Substitutions in a minibinder against a TfoX N-terminal domain-containing protein

The target is a TfoX N-terminal domain-containing protein from Alphaproteobacteria: MSARTQSQQALAEGFADQIEEISDITVHRYFAGAGLRANGVQFGFVMKGVLYFKADEFSRRTFEARDCAPFRYRGASGDVTVAAYYEVPDEILDDPEYLSTWAADALRAARSTHKKERARA

The starting design is a 64-residue helical minibinder: SLHKKFFMLYEEVHNMLNSKLQALFKKIQQKIKKKGDIENLSEKEAKELIKELESILKKLKAEQ

Computed backbone of the complex, before any changes:
């Protein structure tokens, strides 16, 4: 495990400890960052020191209303925007009760998306 | 873009993954790690990894 992945792992474990509303959160490697998984699905991840939560059609507007950016990275052919995940704003990160509430909604969104993907078989 | 398709497919497979197919997925993880991170994948490399992920996904859906 690289030093960069190890520091993202530690950050993700710290967030998982604060998210008391969700039981049995596991942290795993996710690209060069760390993913948070519960109930069989990933609901968030940490990359380059930033926590992202899963969003769906219903929750995306909550993030956008706070001017939170979707996950982006620069790929070989230009910028890649992944609007399935959004930055968690600092005021939410600073309050464990808010963090837990937003995480629970991220898990709802992740489970809803997973259910749709399984049904398409 | 192929990178967006790759990212989304990677997550879908990862969320459906079982112990039987874990070794195949770990090989994909190692290929990405050798490049540093997802941002360092060429379009050709992303296209090749999409094919590998689609194969794993097909097997996973056949088992549900």
């Amino acid at each position: 495990m690289s030093a960069r992945t190890q520091s993202q792992q530690a950050l993700a474990e710290g967030f998982a400890d604060q998210i008391e509303e969700i039981s049995d959160i596991t942290v795993h490697r996710y690209f060069a960052g760390a993913g948070l998984r519960a109930n069989g699905v990933q609901f968030g991840f940490v990359m380059k020191g930033v926590l992202y939560f899963k969003a769906d059609e219903f929750s995306r507007r909550t993030f956008e209303a706070r001017d939170c950016a979707p996950f982006r990275y620069r790929g070989a052919s230009g910028d890649v925007t992944v609007a399935a995940y959004y930055e968690v704003p600092d005021e939410i990160l600073d309050d464990p009760e808010y963090l837990s509430t937003w995480a629970a909604d991220a898990l709802r969104a992740a489970r809803s998306t997973h259910k749709k993907e399984r049904a398409r078989a | 873009s192929l990178h967006k398709k790759f990212f989304m497919l990677y997550e879908e497979v990862h969320n459906m993954l079982n112990s039987k197919l874990q070794a195949l997925f770990k090989k994909i993880q190692q290929k990405i790690k050798k490049k540093g991170d997802i941002e360092n994948l060429s379009e050709k490399e992303a296209k090749e990894l999409i094919k590998e992920l689609e194969s794993i996904l097909k097997k996973l859906k056949a088992e549900q």

The binder's first helix lies against an aromatic patch of the target that includes Tyr30, Phe31, Phe71, Tyr73 and Tyr85, bordered by the basic residues Arg29, Arg37, Lys48 and Lys54. All structures and effects here come from computational prediction, with nothing measured in a lab. Each trial modifies the current lead, initially the starting design.

Trial 1 combines S1D, Q30S and S42D. Binder Ser1 and Ser42 only graze target Val80 and Ala76, respectively, and Gln30 has no steady partner. Due to these substitutions, the predicted interaction is severely undermined. The variant cannot be placed reliably, and such light contacts do not explain why.

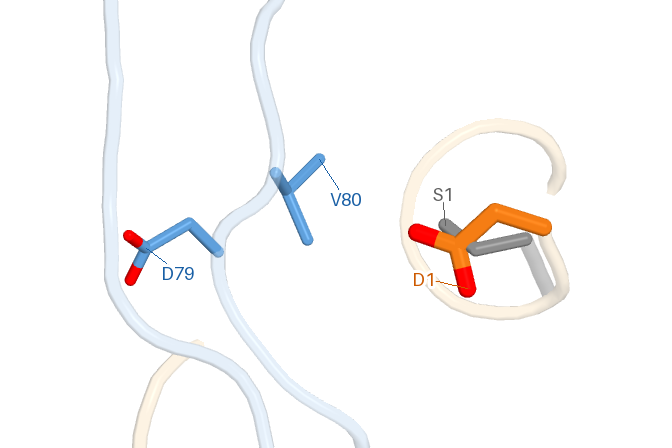
S1D beside target Asp79 and Val80, with the old side chain gray, the new one orange and target residues blue. Here and below, any dashes link polar atoms that lie close in one sampled model; the text follows the consensus of the predictions, so the two can differ.

Trial 2 makes E11D, E12S and Q64M. Binder Glu11 pairs with target Lys54 and hydrogen-bonds to Tyr85, Glu12 sits by the like-charged target Glu117, and Gln64 bonds to the target's Arg118 backbone. The computed binding call is a loss. Asp11 keeps its partners and adds target Tyr30, Ser12 bonds to Glu117, and Met64 rests on Arg118. Binder Asn15 loses its bond to target Arg37, which may contribute, but no substitution can be singled out.

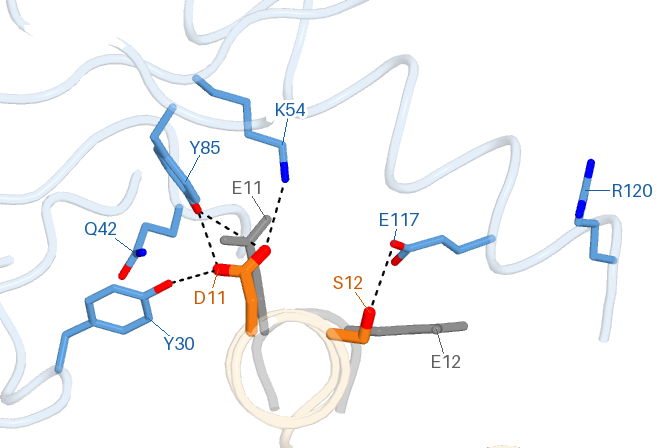
E11D and E12S among target Tyr30, Lys54, Tyr85 and Glu117.

Trial 3 is K33E, in the second helix, where binder Lys33 lies near the like-charged target Arg29. When you put it into the binder, predicted affinity falls sharply. Glu33 forms a salt bridge with Arg29 and hydrogen bonds with target Ser2 and Thr5. However, binder Phe7 and Met8 lose some packing, so the cost may lie in how the first helix sits.

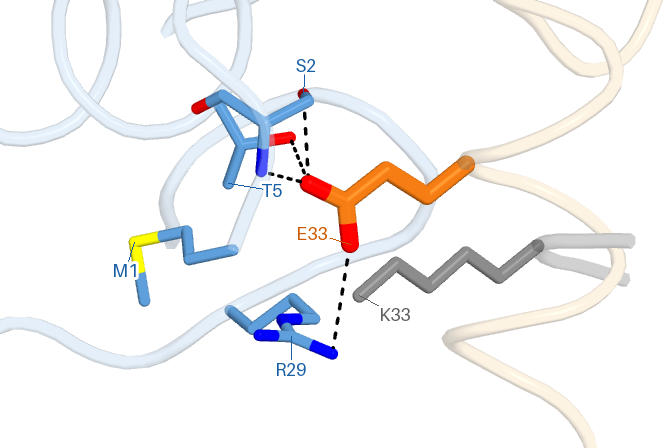
K33E with target Met1, Ser2, Thr5 and Arg29.

Trial 4 is H3D. Binder His3 hydrogen-bonds to target Tyr73 through both side chain and backbone, and lies against Tyr73, Gly75 and Val80. If this substitution were made, binding would probably be badly compromised. Asp3 bonds to the target's Ala76–Ser77 loop but keeps only the backbone link to Tyr73. That loss, along with reduced packing by binder Phe7 and Met8, may outweigh the new bonds.

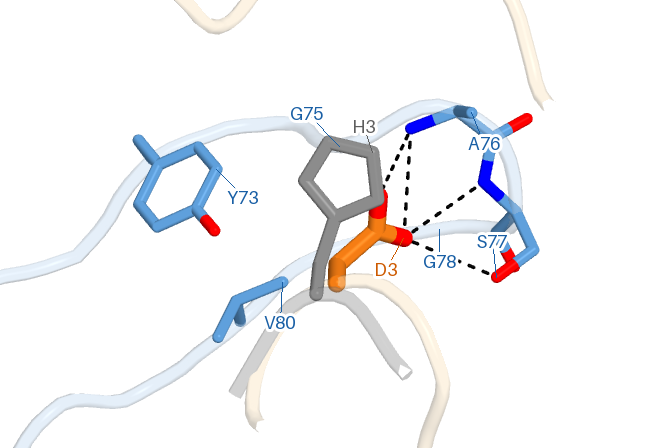
H3D with target Tyr73, Gly75, Ala76, Ser77 and Val80.

Trial 5 is N15D. Binder Asn15, in the first helix, bonds to target Arg37 and the Gln42 backbone and touches Val41. The variant is likely to bind far less avidly than the current lead. No dependable arrangement emerges, perhaps because aspartate cannot donate a hydrogen bond as the amide can.

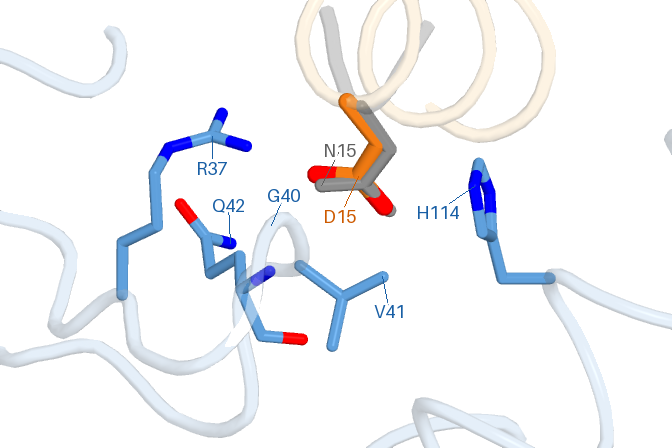
N15D, laid onto the earlier design's pose, near target Arg37, Val41 and Gln42.

Trial 6 is K61Y, in the third helix, where binder Lys61 sits near the like-charged target Arg120. Due to this substitution, the modelled interaction is greatly weakened. The binder docks differently, with Tyr61 against target Tyr30, Phe31, Phe71, Tyr73 and Val82. The new ring seems to compete with the first helix for this patch.

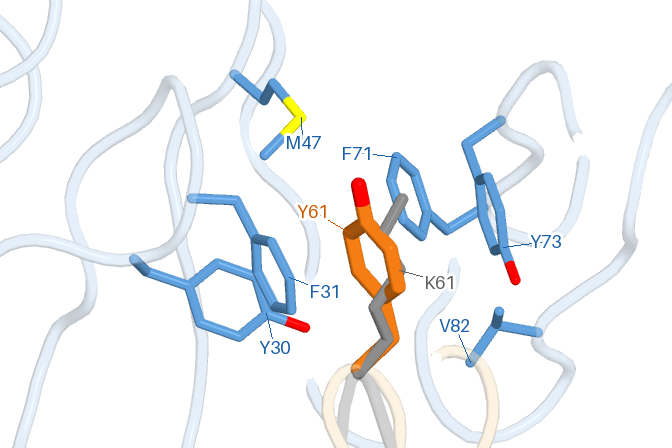
K61Y, with the old binder laid onto the new pose, among target Tyr30, Phe31, Phe71 and Tyr73.

Trial 7 is Y10W. Binder Tyr10 rests on target Tyr30 and Phe31. The predicted binding call is a large loss. The complex is left uncertain, possibly because the bulkier indole does not fit against these rings.

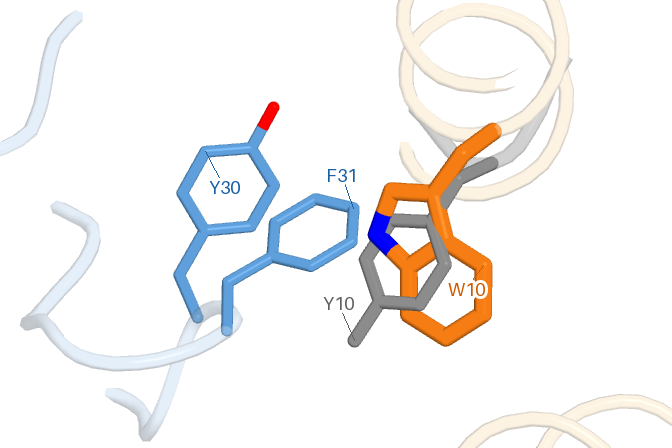
Y10W beside target Tyr30 and Phe31.

Trial 8 combines F7L, E12N and D37R. Binder Phe7 nestles among target Tyr30, Phe31, Phe45, Phe71, Val82 and Tyr85, Glu12 touches target Glu117, and Asp37 bonds to the target's Ala32 backbone. When you put all three into the binder, predicted affinity drops steeply. No convincing docking remains. Removing the central ring is a plausible cause, though it is not tested alone.

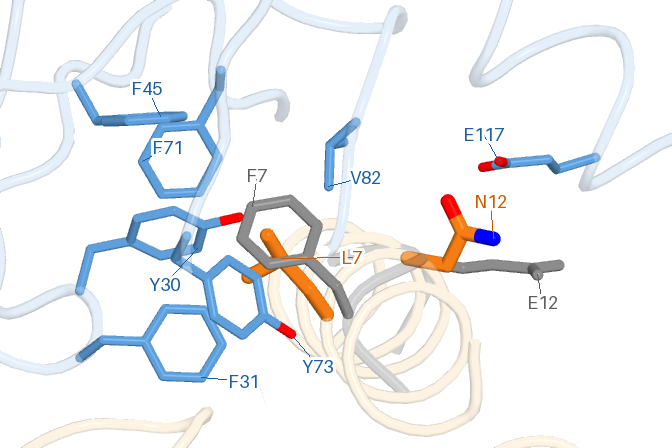
F7L and E12N, laid onto the earlier design's pose, with target Tyr30, Phe31, Phe71 and Glu117.

Trial 9 combines H14N, K33E and K35A. Binder His14 touches target His28 and bonds to Arg37, Lys33 is near target Arg29, and Lys35 has no lasting contact. If these substitutions were made, binding would probably be improved, and the variant becomes the current lead. Asn14 lies on target Tyr30 and bonds to Arg37 and Gln42, Glu33 bonds to target Ser2 and Thr5, and Ala35 stays unengaged. Since K33E alone fared badly, the gain appears to need one or both of its companions.

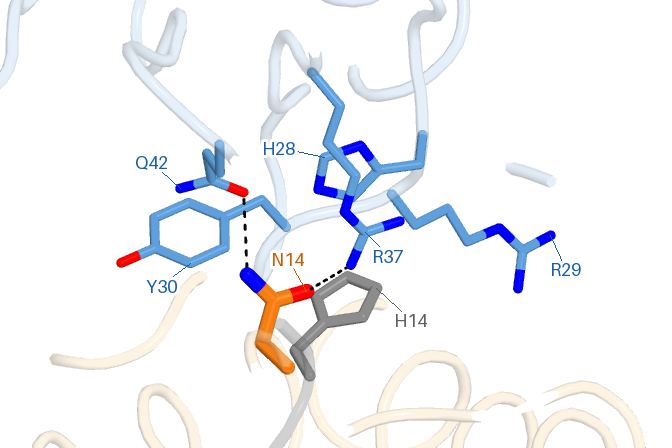
H14N with target His28, Tyr30, Arg37 and Gln42.

Trial 10 is L41Y. Binder Leu41, in a loop, only brushes target Ala76. The variant is likely to bind much less avidly than the current lead. Tyr41 hardly reaches the target either. Nearby, binder Asp37 gains a salt bridge to target Arg4 while Gly36 and Ile38 lose contacts, hinting that the larger ring disturbs the loop.

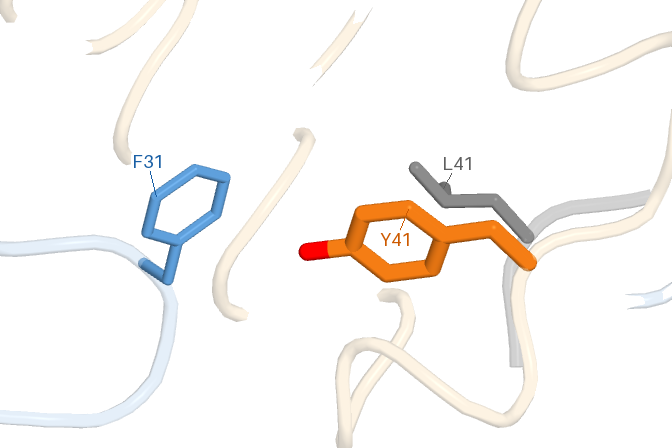
L41Y with target Phe31.

Trial 11 is Q30N. Binder Gln30, in the second helix, makes only glancing contact with target Arg29. Due to this substitution, the predicted interaction is reinforced, and the lead now carries it. Asn30 hydrogen-bonds to Arg29, probably because the shorter side chain positions its amide better.

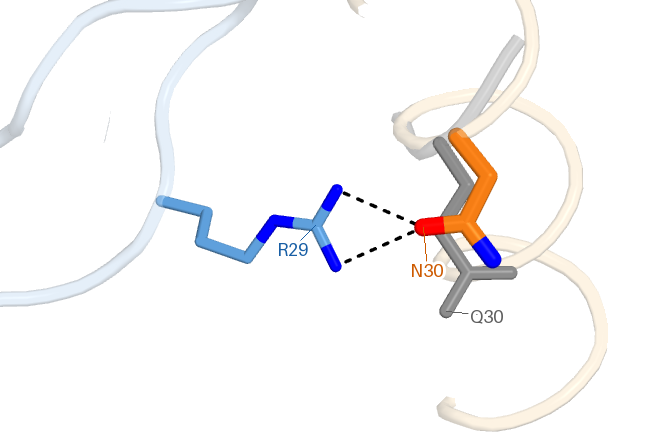
Q30N beside target Arg29.

Trial 12 is E39Y. Binder Glu39, in the loop after the second helix, forms a salt bridge with target Lys48 and touches Tyr73. The computed binding call is a heavy loss. Tyr39 lies along target Tyr73, Arg74 and Gly75, but this packing apparently cannot replace the charge pair, and binder His3 also loses contacts nearby.

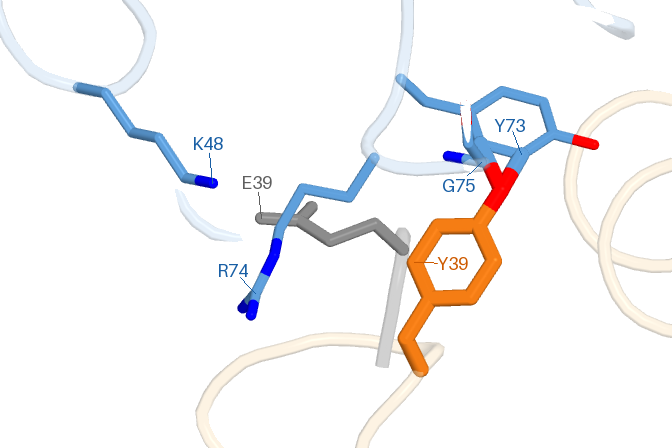
E39Y with target Lys48, Tyr73, Arg74 and Gly75.

Trial 13 is N14T. Binder Asn14 touches target Tyr30 and bonds to Arg37 and Gln42. When you put threonine there, predicted affinity falls a long way. Only the backbone bond to Arg37 survives, suggesting that the short, branched side chain cannot reach the amide's partners.

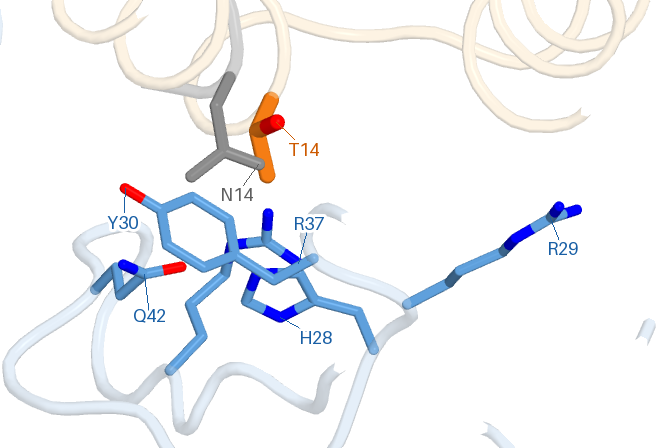
N14T with target Tyr30, Arg37 and Gln42.

Trial 14 is E11V. In the current lead, binder Glu11 bonds to target Tyr30 and Tyr85 and pairs with Lys54. If this substitution were made, binding would probably be seriously compromised. Val11 merely touches target Phe31, and likely leaves those hydroxyls and the lysine without a partner.

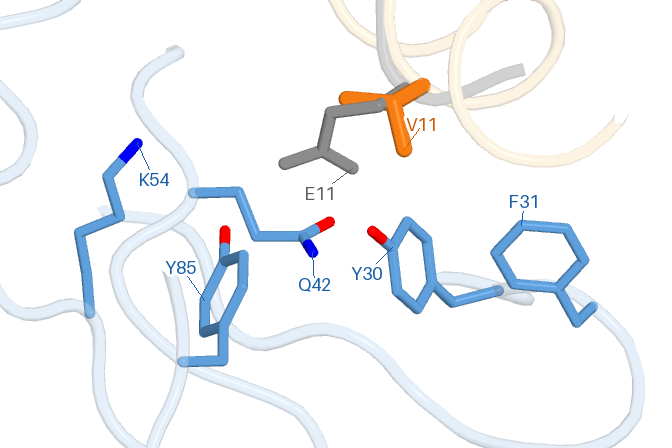
E11V among target Tyr30, Phe31, Lys54 and Tyr85.

Trial 15 is E39H, replacing the binder glutamate that pairs with target Lys48 and touches Tyr73. The variant is likely to bind far less avidly than the current lead. His39 hydrogen-bonds to Lys48 and touches target Arg74. Together with E39Y, this suggests that the position needs a negative charge.

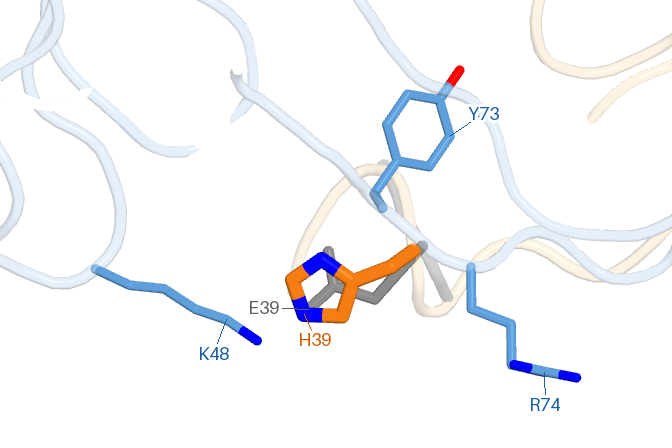
E39H with target Lys48, Tyr73 and Arg74.

Trial 16 applies H3D to the current lead. Here binder His3 touches target Tyr73 and Gly75 and bonds to the Ala76 backbone, while its bond to Tyr73 uses only its own backbone. Due to this substitution, the predicted interaction is reinforced, and it is kept. Asp3 bonds to the target's Ala76 and Ser77 backbone and the Ser77 side chain. Unlike in trial 4, there is no side-chain bond to Tyr73 to give up, which may explain the reversal.

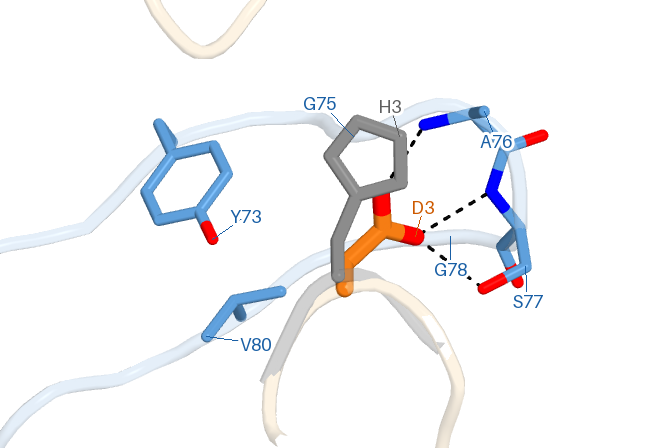
H3D with target Tyr73, Gly75, Ala76, Ser77 and Val80.

The best design carries H3D, H14N, Q30N, K33E and K35A, and is confidently modelled, with far better predicted binding than the start: SLDKKFFMLYEEVNNMLNSKLQALFKKIQNKIEKAGDIENLSEKEAKELIKELESILKKLKAEQ

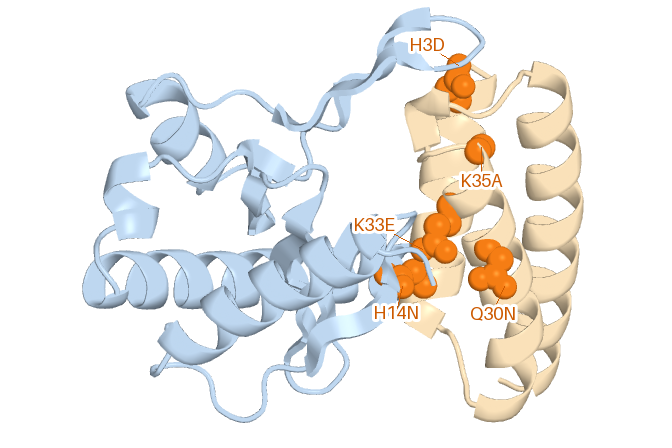
The final complex, with the target pale blue, the binder pale orange and side chains that differ from the start as orange spheres.

The predictions favor a hydrophobic center in which binder Phe6, Phe7, Tyr10, Ile32 and Ile38 gather around target Phe31, though only Tyr10 is tested alone. Around it they favor well-placed polar side chains: Glu11 for target Tyr30 and Tyr85, Asn14 for Arg37 and Gln42, Asn30 for Arg29, and Glu39 for Lys48. Binder Asp3, at the target's Ala76–Ser77 loop, and Glu33, at its N-terminus and Arg29, are favored only in the company of other substitutions.

The predictions disfavor larger rings at binder positions 10 and 41, a tyrosine at 61 that can compete for the aromatic patch, an acid at 15, and losing the charge at 11 or 39 or the amide at 14. A substitution that fares badly in one design can still deserve another trial once the interface has changed.